Client: A phenylalanine on a target loop sits beside a largely hydrophobic patch of helices. The target is a Bacillus phage tail assembly protein: MRIELTKDGENKVFTAPFIPSRAFRKMLGLKKELTNFDNLTPEQLDEVMGIIVNDIFQDKFTLDDLYDGLPADQLIPTIYKIIESVSGGPGAAGNEVKA

My starting binder is a 65-residue minibinder: SSEEDVEEARELEREAKRIARRALSIYERYKRNGEFTPESNMEVLRILAAALLLKLLAIAIAANS

Structure prediction before any mutation:
């Protein structure tokens, strides 16, 4: 998983090679609490973003770095790109390519 | 890895893509209509974060199967 953001006046790229078991357990717990996947509460948003920053990216950047390191019109496209560009595993992405 | 885990992961990924596309559509509408505000961005982000959660779960389930 890969994120680009501006930090310390520079465009930086951060990567996470896999999802740790701790992050997986937290995400399962959070999913069990959800009654509707269309809109998280503010507290649930903070939990998702915390799992990403603290557990998946190992605190290489902070949540403030993410919210402050992107122009207001780039936050949503950046997160969308993560969802579309995250390879589940090399084989899954390579096996699914069709024109 | 079981067929049930693979199917669960695929179902989560399909749902994640559906929600993410809806969030992007809402975001693009707000941009077009000049309704691009911190509040409208946070509204879209809350929807998009649900999609991200499901996508990451799908990846993790597939990796463990």
């Amino acid at each position: 998983m890969r994120i680009e953001l501006t930090k310390d006046g520079e465009n930086k790229v951060f990567t996470a090679p896999f999802i740790p078991s701790r992050a997986f357990r937290k995400m399962l717990g959070l999913k069990k609490e959800l009654t509707n996947f269309d809109n998280l509460t503010p507290e649930q948003l903070d939990e998702v973003m915390g799992i990403i920053v603290n557990d998946i990216f190992q605190d290489k950047f902070t949540l403030d770095d993410l919210y402050d390191g992107l122009p207001a019109d780039q936050l949503i496209p950046t997160i969308y790109k993560i969802i579309e560009s995250v390879s589940g595993g090399p084989g899954a992405a390579g096996n699914e390519v069709k024109a | 890895s079981s067929e049930e885990d693979v199917e669960e992961a695929r179902e989560l990924e399909r749902e994640a893509k559906r929600i993410a596309r809806r969030a992007l559509s809402i975001y693009e509408r707000y941009k077009r209509n000049g309704e691009f505000t911190p509040e409208s961005n946070m509204e879209v982000l809350r929807i998009l974060a649900a999609a991200l959660l499901l996508k990451l779960l799908a990846i993790a389930i597939a990796a463990n199967s």

Consultant: Its second helix makes most of the contacts, including with that phenylalanine, the target's F37. All structures and outcomes here are computed predictions, not measurements. Each design mutates the reference, meaning the best binder so far.

Client: Could L24I and Y27I boost binding?

Consultant: No, predicted binding falls. In helix 1, position 24 still touches the target's Y80, but I27 keeps only the target's I76, losing P77 and a hydrogen bond to D73's backbone. Neither mutation can be blamed alone.

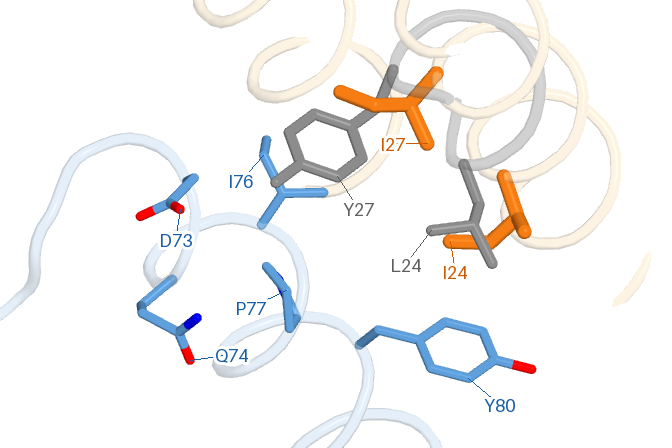
Y27I and L24I near target D73, I76, P77 and Y80, with old side chains gray, new ones orange and target residues blue. Throughout, dashed lines are the polar contacts of just the one model drawn; the text goes by what most predictions agree on, which may be fewer bonds.

Client: Is the interaction reinforced by R22K and A60S?

Consultant: No, it is expected to stay similar. K22 forms a salt bridge with the target's D38, while S60 keeps the target's F24 but loses I19. The effects may be small or may cancel.

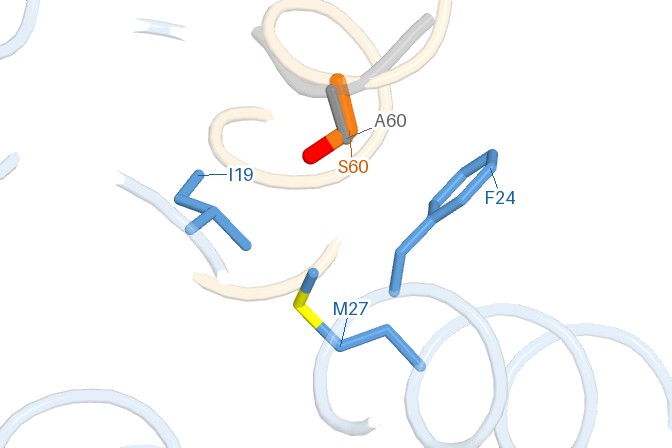
A60S beside target I19, F24 and M27.

Client: Do L24I and F36Y raise, lower or preserve binding?

Consultant: They preserve it, by prediction. I24 again meets the target's Y80, and Y36, in the binder's loop, rests against the target's D73, which phenylalanine only grazed. Both conservative swaps seem tolerated.

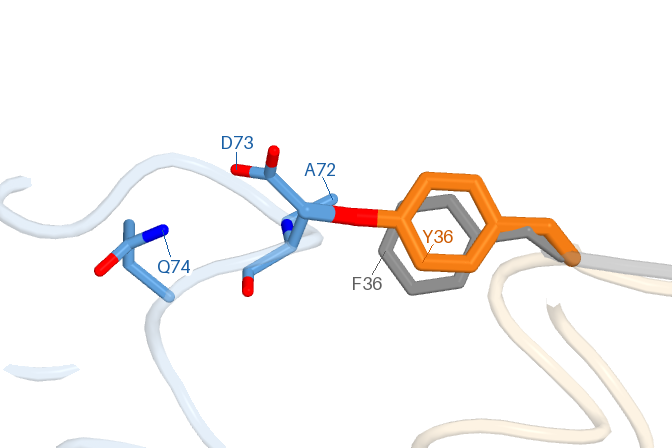
F36Y beside target A72, D73 and Q74.

Client: Could L52F and L57Q strengthen binding?

Consultant: Yes, predicted binding improves, and this becomes the reference. In helix 2, F52 adds the target's V48, I51 and I56 to leucine's partners, I52 and I83. Q57 keeps the target's M27 and K31 but gives up F24 and L28. The ring plausibly fills a hydrophobic hollow better, though the pose also shifts and the credit cannot be divided.

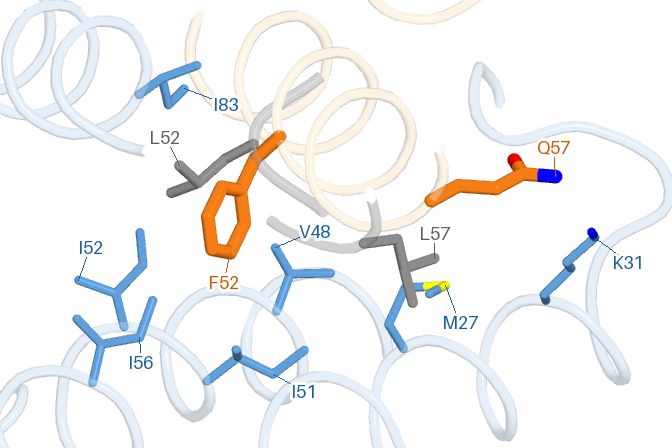
L52F and L57Q among target M27, K31, V48, I51, I52, I56 and I83.

Client: Would F36W and A50V reinforce the interaction?

Consultant: No, the prediction hardly moves. W36 touches the target's A72 and D73 just as phenylalanine does, and V50 adds the target's L40 to F37. Extra bulk brings no evident benefit.

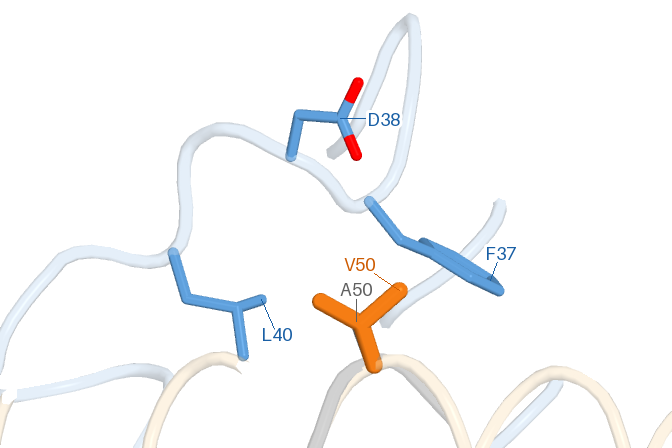
A50V beside target F37, D38 and L40.

Client: Which way do A20I, L53E, K55A and I59F move binding?

Consultant: Down, in the prediction. E53 gains a salt bridge with the target's K31 but loses L30, L34 and V48, and a charge may suit that greasy surface poorly. F59 trades the target's F24, V86 and G88 for I19. I20 adds the target's I83, and A55 meets V86 and S87. Any of the four could contribute.

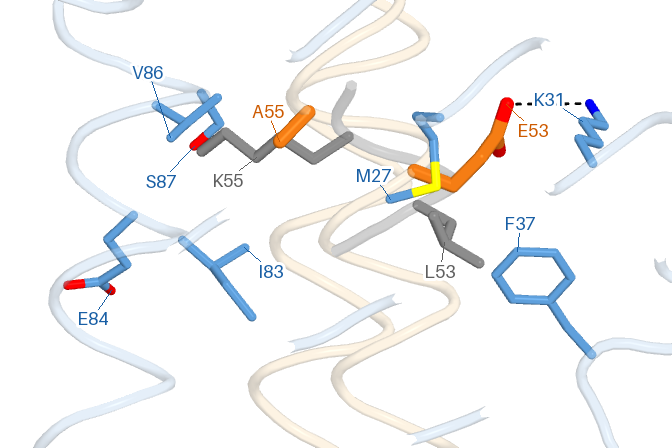
L53E and K55A near target M27, K31, F37, I83, V86 and S87.

Client: Could F36I, R46K, F52L and Q57K improve affinity?

Consultant: No, predicted affinity stays about level. Every position sheds target contacts: I36 loses D73, K46 loses L40, K57 loses M27, and L52 retreats to I52 and I83. The contacts don't explain why binding holds, and they caution against crediting F52 alone for the earlier gain.

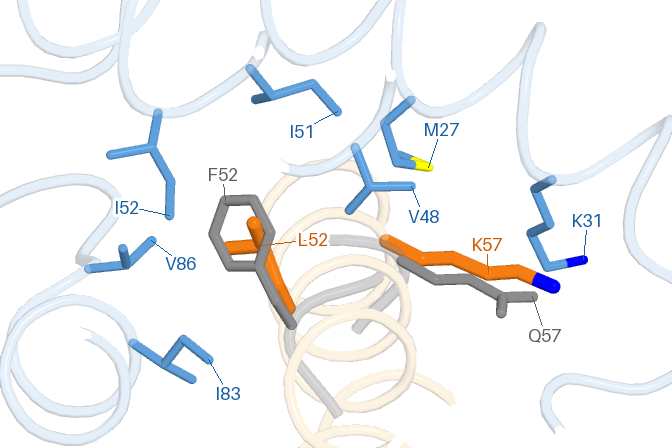
F52L and Q57K near target M27, K31, I51, I52 and I83.

Client: Is the interaction reinforced by Y27N and A63L?

Consultant: Yes, it is predicted to strengthen, so both enter the reference. Near the end of helix 2, L63 reaches the target's F24 and V97, where alanine had no steady contact. N27 keeps only the target's I76, while the binder's L24 gains P77. Extended hydrophobic coverage may help, as may the smaller residue at 27.

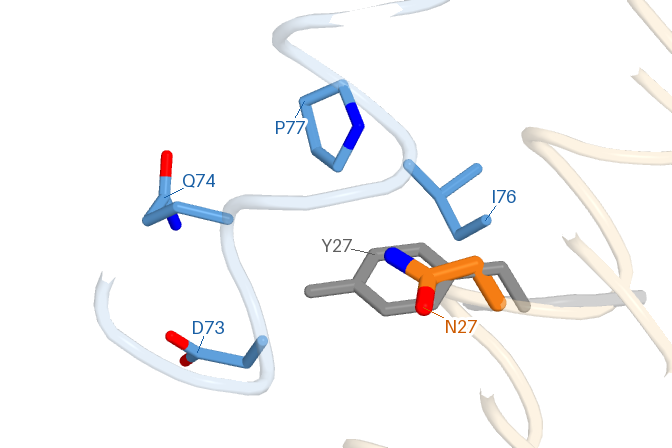
Y27N beside target D73, I76 and P77.

Client: Do N27Y and K55M raise, lower or preserve binding?

Consultant: They lower predicted binding. Tyrosine regains the target's P77 and the hydrogen bond to D73's backbone, but the binder's N41 loses its bond to the target's A72 backbone. M55 keeps the target's V86 and S87 and drops I83. Restoring a hydrogen bond does not guarantee a gain.

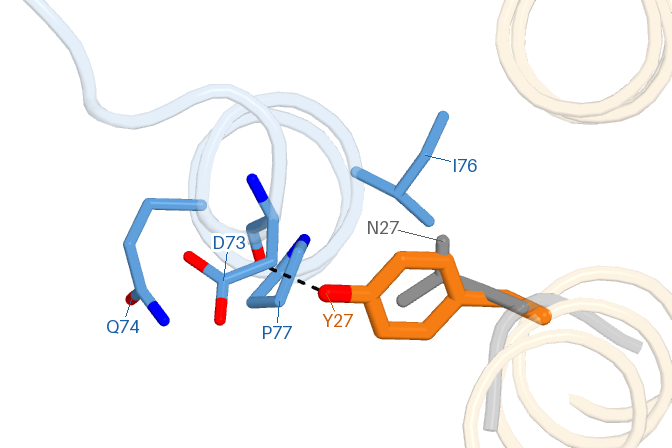
N27Y beside target D73, I76 and P77.

Client: Could D5L and A49V boost binding?

Consultant: No, predicted binding drops sharply. Position 5 has no steady target contact either way. V49 adds the target's L40 and L45 to V48, yet the binder's L45, R46 and F52 each lose a partner. I suspect branched valine crowds a spot that suits alanine, although D5L could act indirectly.

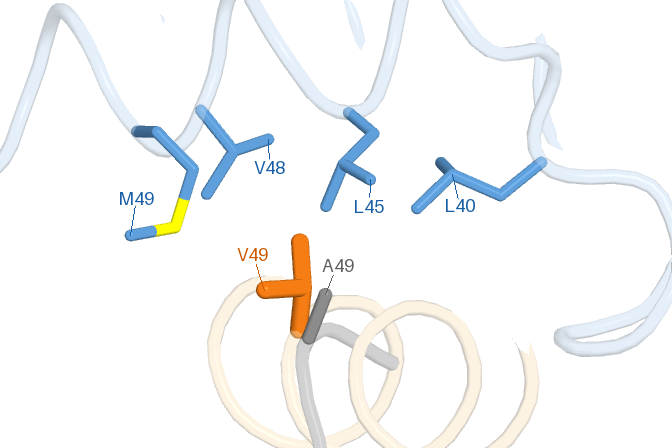
A49V among target L40, L45, V48 and M49.

Client: Would K31I, A50E, K55M and A60H reinforce the interaction?

Consultant: Yes, modelled binding improves, and all four join the reference. H60 spans the target's F24, M27 and L28, whereas alanine reached only F24. I31 and E50 keep their target partners, D73 and F37, and M55 holds I83 and S87 but loses V86. Histidine's broader packing is a plausible contributor, though it is not isolated.

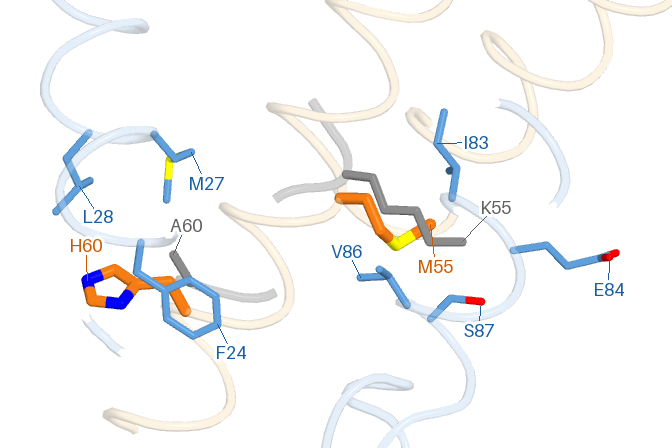
K55M and A60H near target F24, M27, L28, I83 and S87.

Client: What do E13R and L53Q do to binding?

Consultant: They are predicted to lower it. R13 settles against the target's S87. Q53 keeps the target's M27, K31 and F37 but loses V48, and the binder's Q57 loses its packing too. Both polar replacements at 53 lose V48 in weaker designs, suggesting a preference for a hydrophobic side chain.

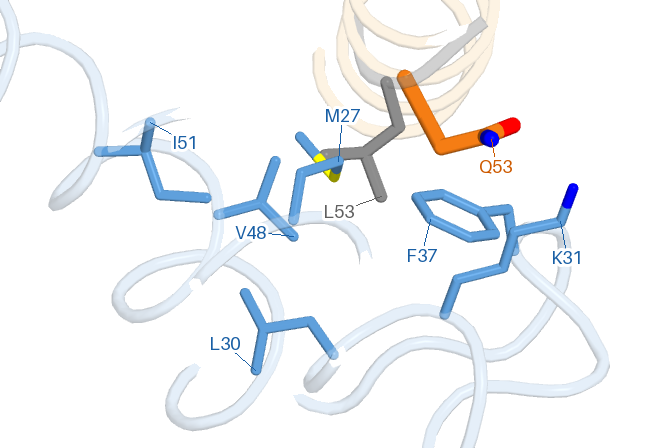
L53Q among target M27, K31, F37 and V48.

Client: Could K17P and F52T increase affinity?

Consultant: No, predicted affinity falls steeply. T52 touches only the target's V48 and I52, giving up I51, I56 and I83, so it probably underfills the hollow. Position 17 just brushes the target's S87 either way, but proline lacks a backbone NH and may disrupt helix 1.

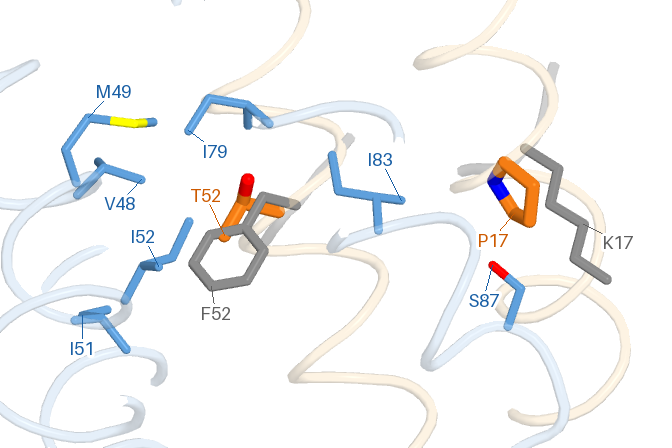
F52T and K17P near target V48, I51, I52, I83 and S87.

Client: Is the interaction reinforced by A20L and I31V?

Consultant: No, it is expected to weaken. L20 adds the target's I83 to Y80, but the binder's R21 loses Y80 and L24 loses P77. Shorter V31 no longer reaches the target's D73. As with A20I, bulk at 20 accompanies a decline, perhaps by nudging helix 1 away.

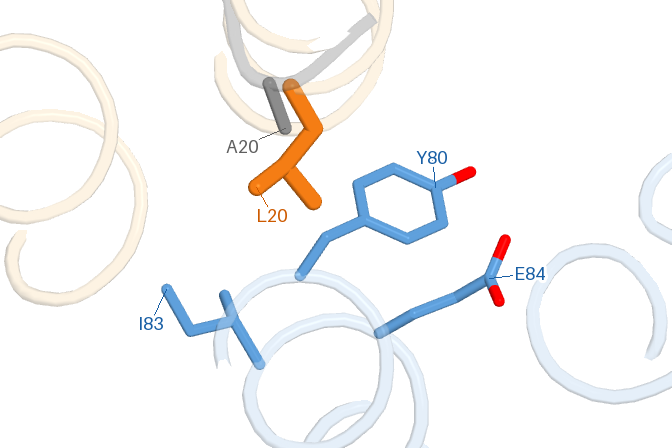
A20L beside target Y80, I83 and E84.

Client: Do R46Y and L56Y raise, lower or preserve binding?

Consultant: They lower it greatly, by prediction. Y46 gains the target's T41 and P42 but loses D38 and the hydrogen bond to L40's backbone. Y56 exchanges the target's F24 and I51 for A23, I56 and V86. A large ring with a hydroxyl may fit that nonpolar pocket badly, though either mutation could be responsible.

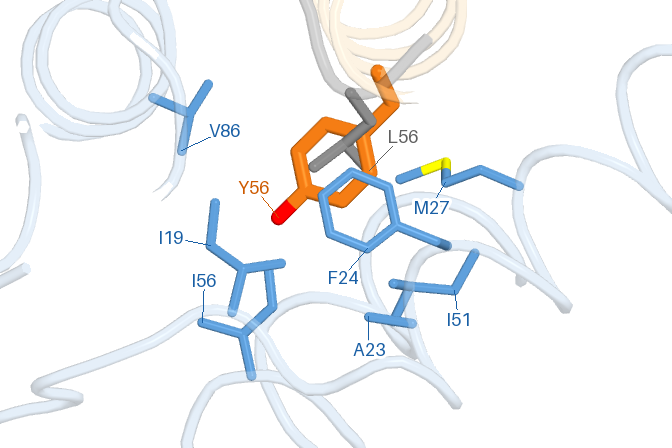
L56Y among target I19, A23, F24, M27, I51, I56 and V86.

Client: Could N27I and E50I boost binding?

Consultant: No, predicted binding holds steady. I27 touches the target's I76 as asparagine does. I50 adds the target's D38 and L40 to F37, while the binder's R46 loses its hydrogen bond to L40. Gains and losses may balance.

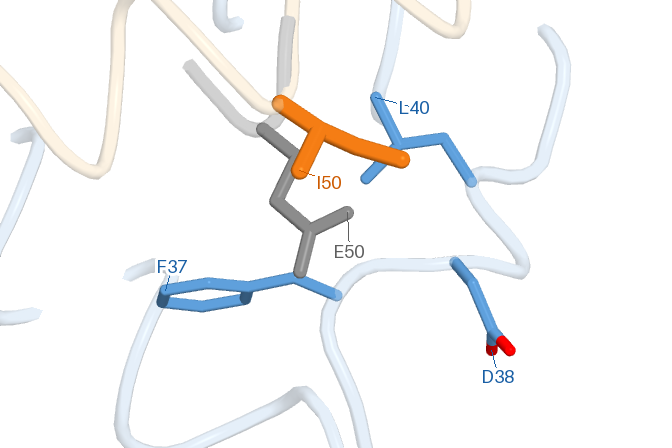
E50I beside target F37, D38 and L40.

Client: Would E13Q and L24W reinforce the interaction?

Consultant: No, it is expected to remain much the same. Q13 only skims the target's S87 and V97, and W24 meets the same target P77 and Y80 as leucine, so the larger ring finds no new partner.

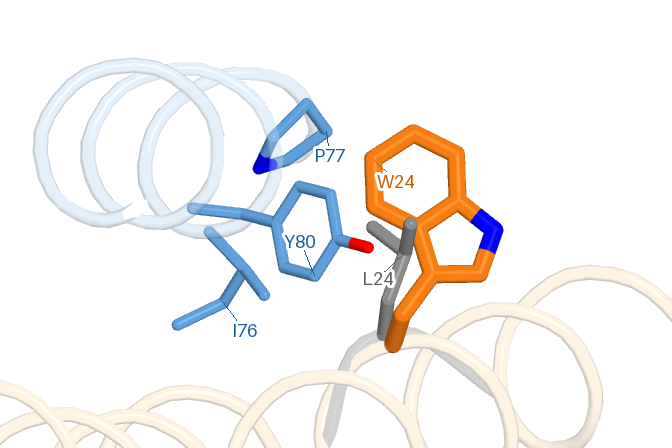
L24W beside target I76, P77 and Y80.

Client: Which design comes out best?

Consultant: The one carrying Y27N, K31I, A50E, L52F, K55M, L57Q, A60H and A63L. Its modelled interface is confident, and it is predicted to bind far better than the start: SSEEDVEEARELEREAKRIARRALSINERYIRNGEFTPESNMEVLRILAEAFLLMLQAIHIALNS

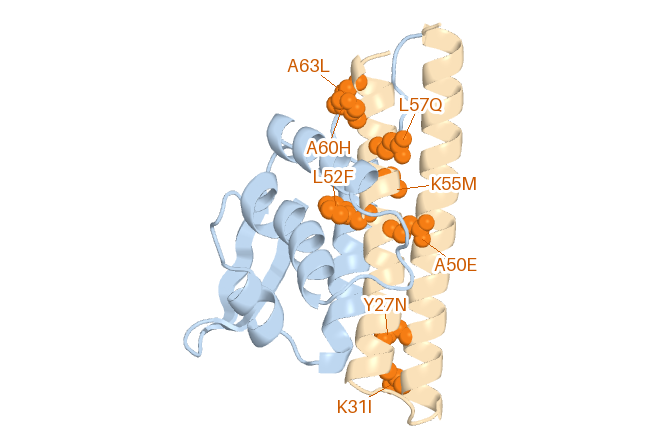
The final complex, with the target pale blue, the binder pale orange and side chains that differ from the start as orange spheres.

Client: So what does this target want from a binder?

Consultant: The predictions favor a hydrophobic face along helix 2. The binder's L45 and L48 cover the target's I76, and phenylalanine or leucine at 52 meets the target's I52 and I83. Leucines at 53 and 56 lie against the target's M27, while H60 and L63 extend coverage around the target's F24. The binder's R46 hydrogen bonds to the target's L40 backbone, though a design with lysine there holds level. Binder positions 24, 36 and 50 accept varied side chains, and 57 accepts polar ones.

They also favor keeping alanine at binder positions 20 and 49, and avoiding threonine at 52, polar residues at 53, tyrosine at 46 or 56, and proline within helix 1. Since mutations always come in groups, each of these preferences is an inference.